The starting design was a nanobody modelled against a STAS domain-containing protein from an unclassified Rhodococcus. Because the structures and outcomes were all computed rather than measured, every effect on binding described here is a prediction. Residues are numbered sequentially along each chain, not by an antibody scheme.

Target sequence: MTSHTPSTDQLPISFTIDAPVTGSPTLTVHGDVDLVTAFEFETALRHRLAVSALVLDLGGVEFFSSAGVTAIENALAESPHAIDSVIAPSMRVRRTLGVLELDRLVPITVGE

Starting nanobody: EVQLVESGGGLVQAGGSLRLSCVASGISIDGYMMAWYRQPPGNERDWVATIGPRGTKYADSVKGRFTVSRDNAKNTLYLQMNSLEPEDTATYYCWDYRRAIWGQGTLVTVSS

Predicted complex (target, then binder):
């Protein structure tokens, strides 16, 4: 029996932005954050943080690896703007974010 | 009340050294992401260095000359500046990513 690597070179990741009348815009992430998608994730963060603070919504993210934490740290490092909060999604992802110590970079809000 | 207070600025000749301090009150800095910025006279704030749980990063213009460190017992962030150049003349600010707050700044003037 031979093991076969999936043919897809790139996992999908996409972003939407919702800019309220008052307060920071929310950047919503669609898709998984892993080694393959981390560059696009970091790039999106850098572009938005260059303009303003933001809320980062991970509500729809099913998998979030240490590459995602590195992307957040890299994007914040040179930015004069902060991530006001990270909206955590499922219990599984929340546990991963806790193990990765994301709360040392940004405030995490638990949405119930 | 959360507050950051910078000190240690002054007049120094080119080639000299200074150490800046940023004393935090109302929050702990231990293991949290923080940065130094500087604002040259008549210019925008420029990123200098970031210290975080995954390491330190420096702007290219200061690499090898500046070092960020912290003393958790004193809740103080440091910027050691060596081999100072006139281009380093600026007001230096401490930045906390979690609260999105600045200190009041400390002026460094480097004369040729």
């Amino acid at each position: 029996m031979t093991s076969h690597t999936p043919s897809t070179d790139q996992l999908p990741i996409s972003f939407t932005i919702d800019a309220p009348v008052t307060g920071s815009p929310t950047l919503t992430v669609h898709g998984d954050v892993d080694l393959v998608t981390a560059f696009e994730f970091e790039t999106a963060l850098r572009h938005r943080l260059a303009v303003s603070a933001l809320v980062l919504d991970l509500g729809g993210v099913e998998f979030f690896s240490s590459a995602g934490v590195t992307a957040i740290e890299n994007a914040l490092a040179e930015s004069p703007h902060a991530i006001d909060s990270v909206i955590a999604p499922s219990m599984r992802v929340r546990r991963t974010l806790g193990v990765l110590e994301l709360d040392r970079l940004v405030p995490i809000t638990v949405g119930e | 009340e959360v507050q950051l207070v910078e000190s240690g600025g002054g007049l120094v000749q080119a080639g000299g050294s200074l150490r800046l301090s940023c004393v935090a009150s109302g929050i702990s800095i231990d293991g949290y992401m923080m940065a130094w910025y500087r604002q040259p006279p008549g210019n925008e704030r420029d990123w200098v260095a970031t210290i975080g749980p995954r390491g330190t990063k420096y702007a290219d213009s200061v690499k090898g000359r500046f070092t960020v460190s912290r003393d958790n017992a004193k809740n103080t962030l440091y910027l050691q500046m060596n081999s100072l150049e006139p281009e380093d003349t600026a007001t230096y600010y401490c930045w906390d990513y979690r609260r999105a707050i600045w200190g009041q700044g400390t002026l460094v003037t480097v004369s040729s």

The nanobody lay across two helical stretches of the target and an adjoining loop. In CDR1, Tyr32 rested against the target's Arg104, while Met33 formed a backbone hydrogen bond with that arginine and nestled among Glu73, Leu76, Ala77 and Leu105. In CDR2, Thr50 met the target's Ala77, Pro53 lay against Arg104 and Leu105, Arg54 bonded to Thr70 and formed a salt bridge with Glu73, and Lys57 bonded to Asn74. CDR3 contributed Trp95 and Tyr97, and the framework residues Tyr37, Trp47 and Trp102 covered the target from Ala77 to Pro80. Each variant was built on the best design so far, called the baseline, and compared with it.

## Variant 1: D30N

D30N replaced an aspartate in CDR1 that only grazed the target's Arg104. Predicted affinity was essentially unchanged, and the starting design remained the baseline. Asn30 formed a hydrogen bond to Arg104 through its backbone, an interaction that needs no particular side chain, which may explain why removing the charge mattered little.

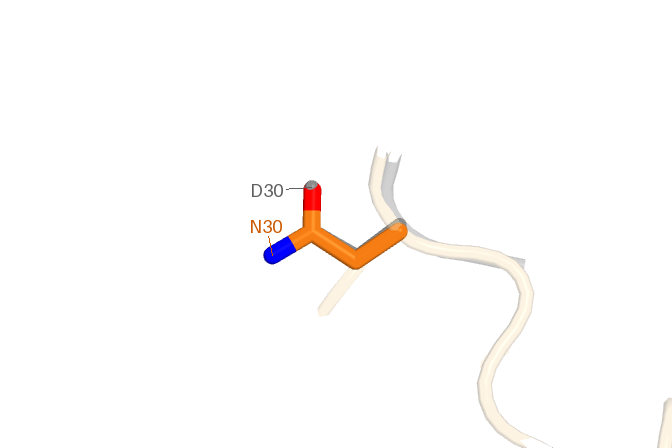
D30N, with no target residue near enough to be drawn; close-ups show the old side chain in gray, the new one in orange and target residues in blue. Dashes in these pictures mark polar contacts in a single prediction; the text goes by what most predictions agree on, which may be fewer bonds.

## Variant 2: G55S and W95D

G55S altered a CDR2 glycine with no consistent target contact, and W95D replaced the CDR3 tryptophan lying against the target's Pro80 and His81. The pair brought a large predicted loss and was discarded. The complex could no longer be modelled reliably. A small, charged aspartate cannot cover those rings as tryptophan did, but serine may also have strained CDR2, and the effects were not separated.

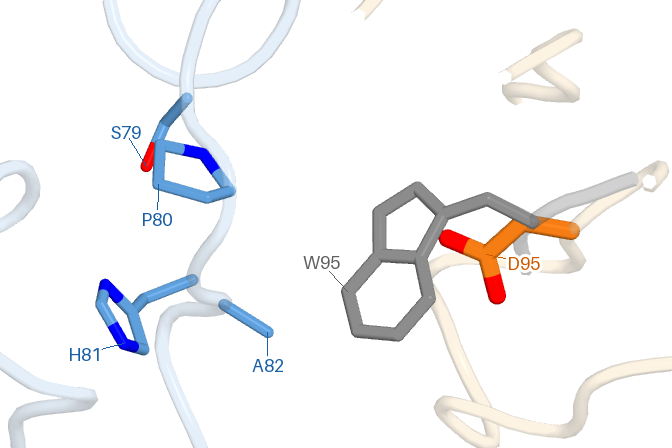
W95D beside the target's Ser79, Pro80, His81 and Ala82.

## Variant 3: Y97F

Tyr97 in CDR3 leaned on the target's Leu76 and Ala77 and hydrogen-bonded to their backbone; Y97F removed its hydroxyl. The modelled interaction was about as strong as before, so the baseline stood. Phe97 kept only the contact with Leu76, while the binder's Pro53 parted from Arg104 and Trp95 from His81. The ring appeared sufficient without the hydrogen bonds.

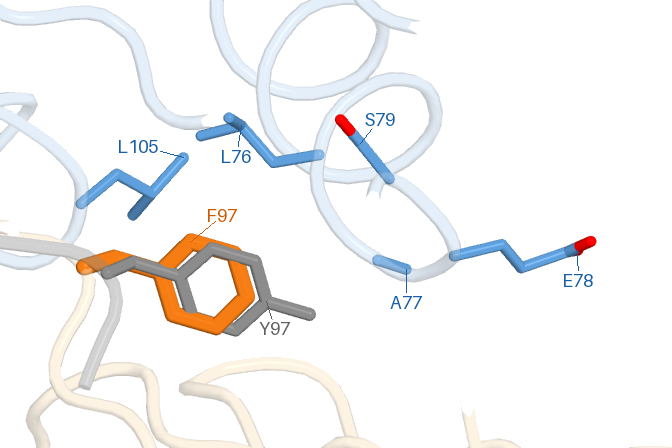
Y97F with the target's Leu76, Ala77 and Leu105.

## Variant 4: Y97D

Y97D exchanged the same tyrosine, with its packing and hydrogen bonds at the target's Leu76 and Ala77, for aspartate. The modelled interface deteriorated sharply, and the mutation was dropped. No dependable binding arrangement emerged. Since phenylalanine had been tolerated, the likely causes were the missing ring and a negative charge placed against nonpolar side chains and backbone carbonyls.

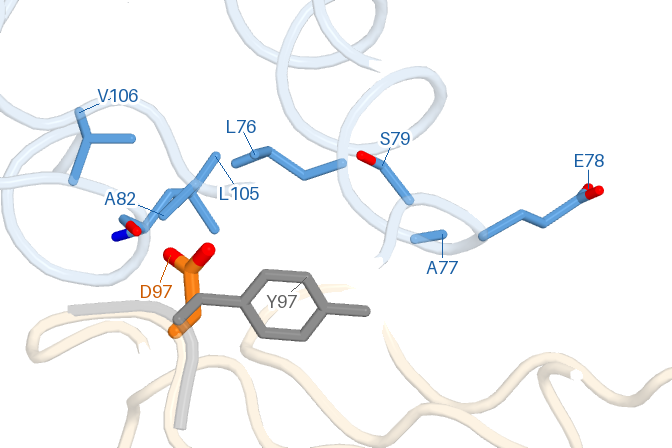
Y97D laid onto the earlier design's pose, near the target's Leu76, Ala77 and Leu105.

## Variant 5: G52S

G52S added a small polar side chain in CDR2, where glycine had scarcely reached the target's Glu73. There was no appreciable predicted gain or loss, and the baseline was retained. Ser52 hydrogen-bonded to Glu73, but the binder's Pro53 lost Leu105 and Trp95 lost His81. A hydrogen bond to an exposed glutamate largely replaces bonds to water, so its net value may have been small.

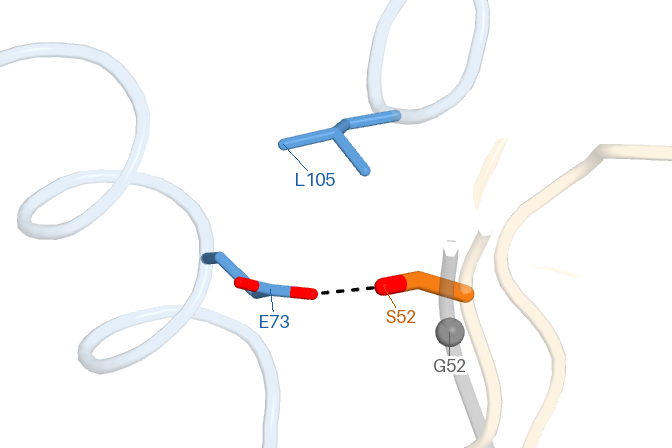
G52S with the target's Glu73 and Leu105.

## Variant 6: A100K

A100K lengthened a CDR3 alanine that just brushed the target's Ala82. Predicted affinity held steady, and the lysine was not kept. Lys100 lay against Ala82 and formed a salt bridge with the target's Asp84, while the binder's Arg98 engaged Asp103, Arg104 and Leu105. These additions may have been offset elsewhere: Met33 and Pro53 lost their links to the target's Arg104, and Tyr37 its hydrogen bond to Glu78.

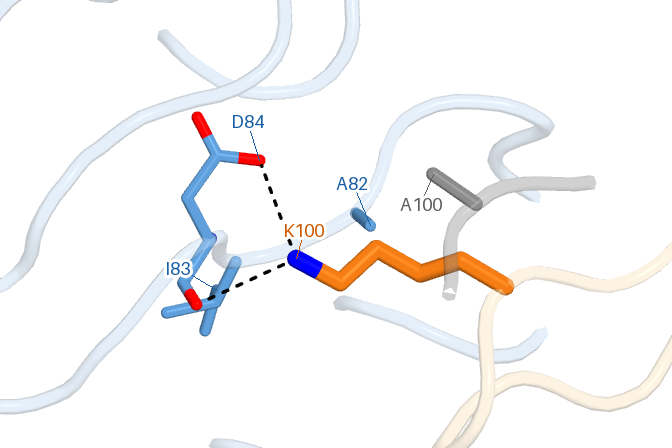
A100K beside the target's Ala82, Ile83 and Asp84.

## Variant 7: D30G

D30G removed the side chain of the binder's Asp30, which had only a marginal contact with the target's Arg104. The modelled interface was much the same, leaving the baseline in place. Gly30 made no lasting contact, although the binder's Arg54 now reached Val69. Together with the asparagine result, this suggested that the side chain at position 30 contributed little.

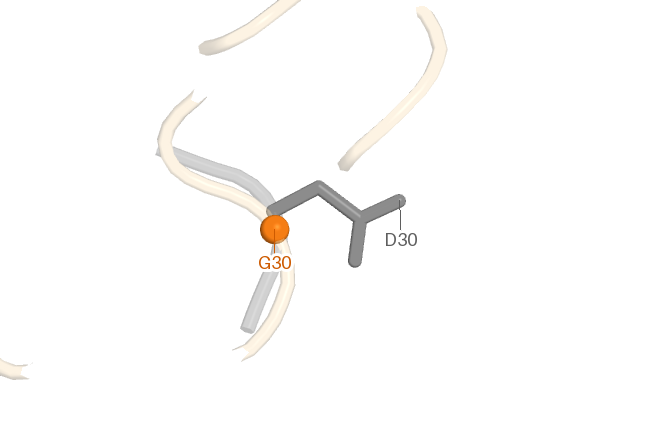
D30G, with no target residue close enough to appear.

## Variant 8: R98L

Arg98 in CDR3 skimmed the target's Leu105 and Pro107, and R98L made it shorter and nonpolar. The modelled interaction grew neither stronger nor weaker to any real degree, so arginine stayed. Leu98 settled against the target's Val106 and Pro107, while the backbone bond between the binder's Met33 and Arg104 disappeared. Leucine suited this hydrophobic patch chemically, but perhaps added too little to outweigh that loss.

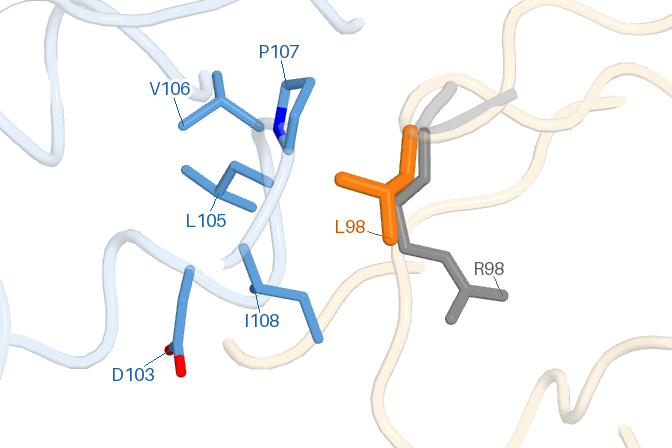
R98L near the target's Leu105, Val106 and Pro107.

## Variant 9: P53R and Y97F

P53R replaced the CDR2 proline resting on the target's Arg104 and Leu105, and Y97F again removed the hydroxyl from the tyrosine at Leu76 and Ala77. Predicted affinity fell steeply, and neither mutation was adopted. The nanobody found no well-defined position on the target. Because Y97F alone had been neutral, suspicion fell on P53R or the combination. Arginine would remove proline's backbone restraint and bring a long, positive side chain near the target's own Arg104.

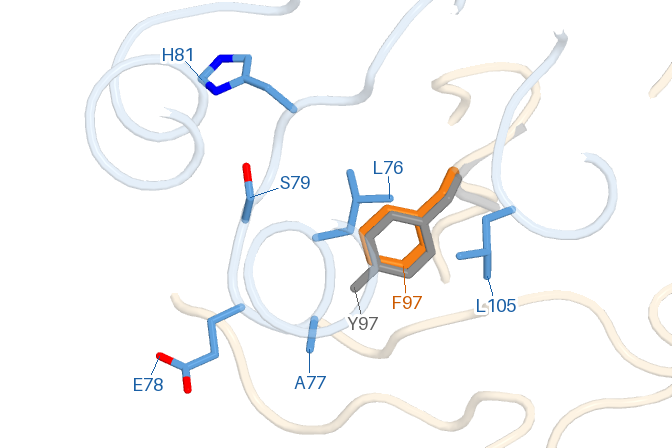
Y97F in the double variant, with the target's Leu76, Ala77 and Leu105.

## Variant 10: M33I and Y97M

M33I changed the CDR1 methionine set among the target's Glu73, Leu76, Ala77 and Leu105, and Y97M changed the tyrosine that shared Leu76 and Ala77 with it. The modelled interaction became much weaker, and the baseline was kept. The resulting complex was too uncertain for contacts to be assigned. Both replacements were hydrophobic, so shape may have mattered: isoleucine branches close to the backbone, and methionine lacks a flat ring. Either could have been responsible.

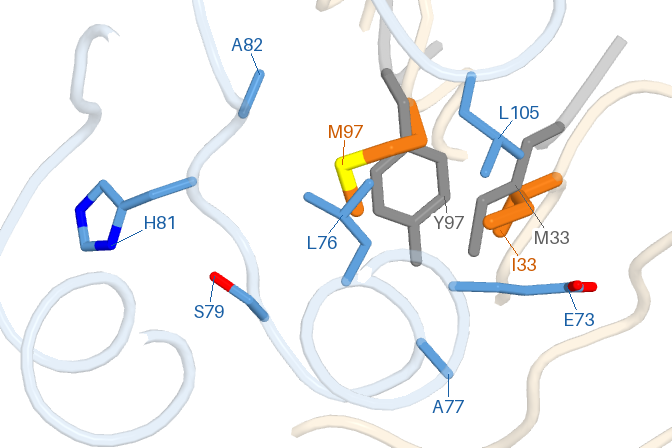
M33I and Y97M among the target's Glu73, Leu76, Ala77 and Leu105.

## Variant 11: Y32R and K57A

Y32R replaced the CDR1 tyrosine lying against the target's Arg104, while K57A shortened the CDR2 lysine bonded to Asn74. A large predicted loss followed, and both were set aside. Modelling gave no trustworthy placement of the binder. Repulsion between the new arginine and the target's Arg104 was plausible, as was a cost from losing the bond to Asn74, but neither mutation was tested alone.

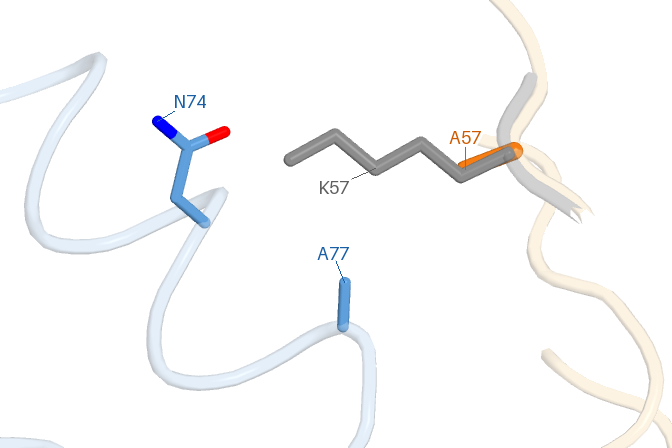
K57A laid onto the earlier design's pose, beside the target's Asn74 and Ala77.

## Variant 12: G31V

G31V introduced a branched side chain in CDR1, where glycine made only fleeting contact with the target's Arg104. Predicted affinity hardly moved, and the baseline did not change. Val31 pressed against Arg104, and the binder's Arg98 spread over Leu105, Val106 and Pro107. However, Met33 and Pro53 lost their links to the target's Arg104, so contacts seemed to have been traded rather than added.

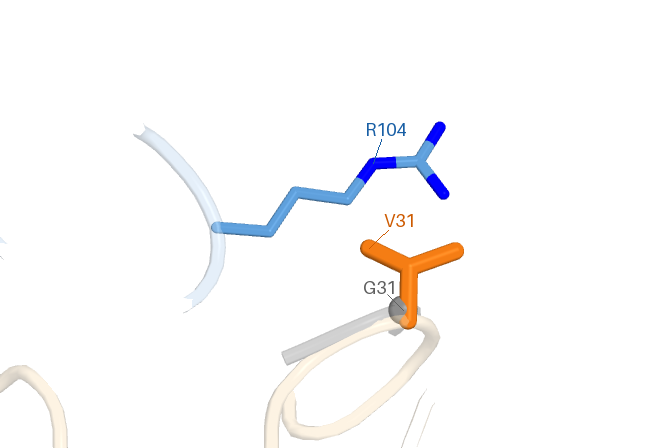
G31V next to the target's Arg104.

## Variant 13: T50D and Y97F

T50D replaced the CDR2 threonine that touched the target's Ala77 and bonded to its backbone, and Y97F altered the tyrosine that also bonded there. The modelled interface deteriorated greatly, so the pair was rejected. No credible docked arrangement remained. Given the tolerance of Y97F alone, the aspartate or the combination was the likelier cause. A charged aspartate normally cannot donate a hydrogen bond to a backbone carbonyl, and the two mutations together removed two potential donors to Ala77.

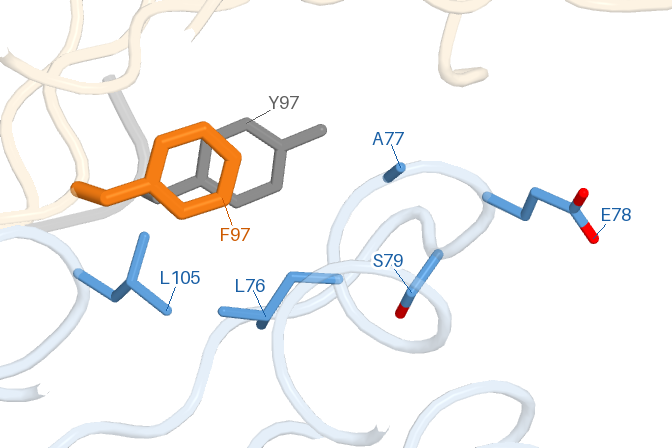
Y97F in this double variant, near the target's Leu76, Ala77 and Glu78.

## Variant 14: G52A

G52A added a methyl group to the CDR2 glycine at the fringe of the target's Glu73. Predicted affinity rose, and this variant became the baseline. Ala52 fitted against Glu73, although the binder's Trp95 lost His81, Trp102 lost Pro80, and Tyr97 lost its hydrogen bond to Leu76. The methyl may have filled a small gap and steadied the loop, without the cost of stripping water from a hydroxyl that serine would have paid.

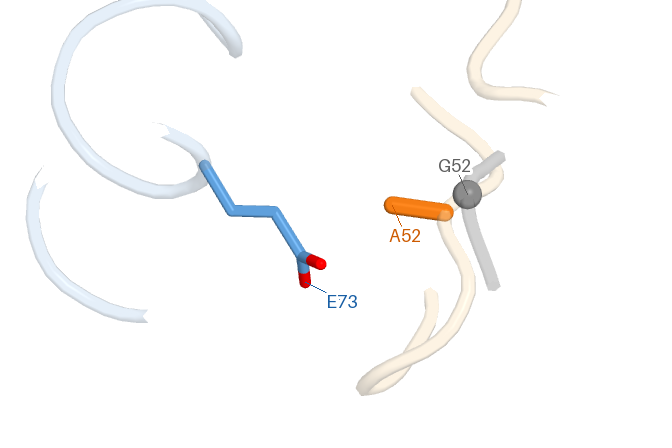
G52A next to the target's Glu73.

## Variant 15: G31A

On the Ala52 baseline, G31A added a methyl to the CDR1 glycine lightly touching the target's Arg104. The modelled interaction stayed about level, and the mutation was not carried forward. Ala31 met Arg104, while the binder's Arg98 bonded to the backbone of Asp103 and contacted Leu105 and Pro107. The contacts did not explain why these additions brought no predicted gain.

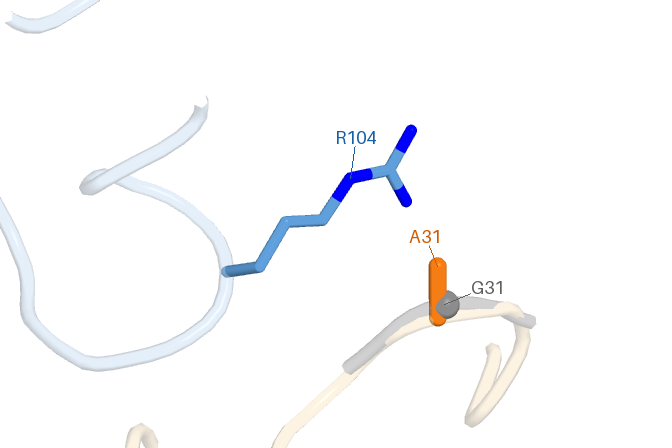
G31A beside the target's Arg104.

## Variant 16: P53H

P53H replaced the CDR2 proline, which in this baseline lay against the target's Leu105. The result was a predicted loss, so proline was retained. His53 made only glancing contact with the target's Glu73 and Glu101. The binder's Arg54 lost its packing against Thr70 and its backbone bond to Glu73, and Met33 lost its bond to Arg104, although Arg98 gained contacts with Asp103 and Pro107. As the arginine-containing variant had hinted, compact, rigid proline probably both covered Leu105 and held CDR2 in shape.

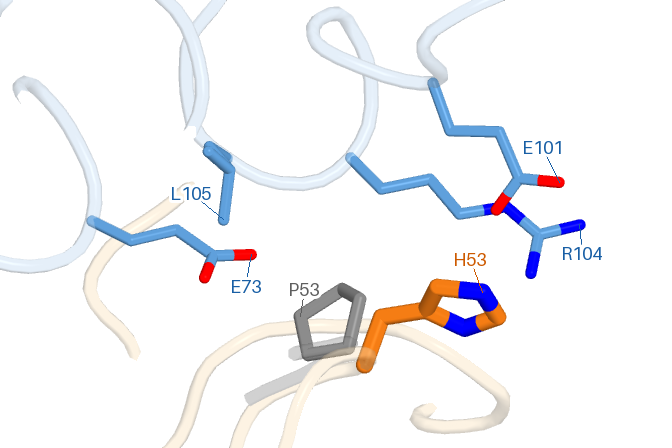
P53H among the target's Glu73, Glu101, Arg104 and Leu105.

## Variant 17: D30N and R98W

D30N changed the CDR1 aspartate whose backbone now bonded to the target's Arg104, and R98W replaced the CDR3 arginine hovering over the stretch from Asp103 to Pro107. The modelled interface improved, and both mutations were kept. Asn30 preserved the backbone bond. Trp98 covered the target's Leu105, Val106 and Pro107 and hydrogen-bonded to the backbone of Asp103 and Val106. Tryptophan offers a broader surface than leucine, plus a hydrogen-bond donor, which may suit this patch. D30N had been neutral on the starting design, but R98W was never tested alone, so the predicted gain belonged to the pair.

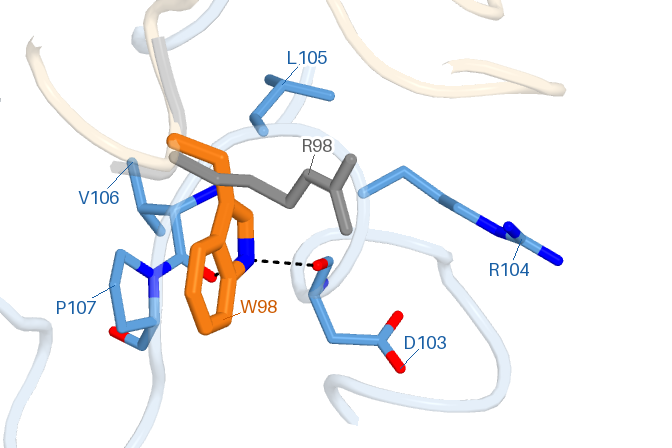
R98W along the target's stretch from Asp103 to Pro107.

## The final design and the target's preferences

The best design carried D30N, G52A and R98W. Its predicted affinity was far higher than that of the starting design, although the interface was modelled with only moderate confidence.

Final nanobody: EVQLVESGGGLVQAGGSLRLSCVASGISINGYMMAWYRQPPGNERDWVATIAPRGTKYADSVKGRFTVSRDNAKNTLYLQMNSLEPEDTATYYCWDYWRAIWGQGTLVTVSS

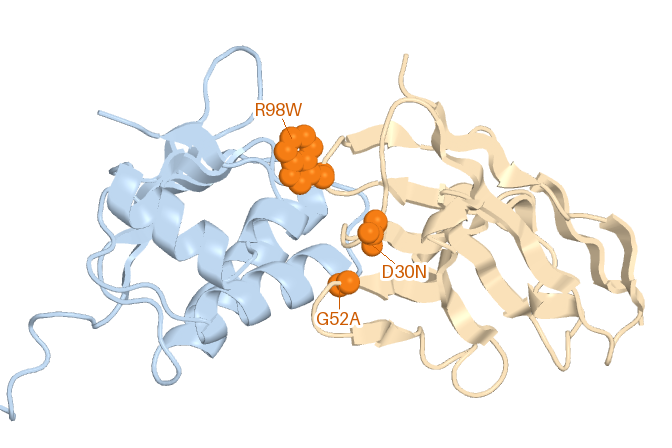
The final complex, with the target in pale blue, the binder in pale orange and the side chains that differ from the start as orange spheres.

The predictions favored close, mostly nonpolar packing around the target's Leu76, Ala77 and Leu105, supported by hydrogen bonds to its backbone. On the binder, this meant an aromatic ring at position 97, proline at 53 and alanine at 52, with tryptophan at 98, alongside Asn30, covering the target from Leu105 to Pro107. Tyr32, Met33, Thr50, Lys57 and Trp95 appeared worth preserving, though each was changed only in a pair. The binder's Tyr37, Trp47, Arg54 and Trp102 also carried contacts but were never mutated.

The substitutions at binder positions 30, 31 and 100 made little predicted difference by themselves, even when they added a hydrogen bond or salt bridge. The predictions disfavored aspartate at 97 and histidine at 53 and, less certainly, aspartate at 50 or 95 and arginine at 32 or 53. Overall, they favored filling small gaps while keeping new charges away from the packed center of the interface.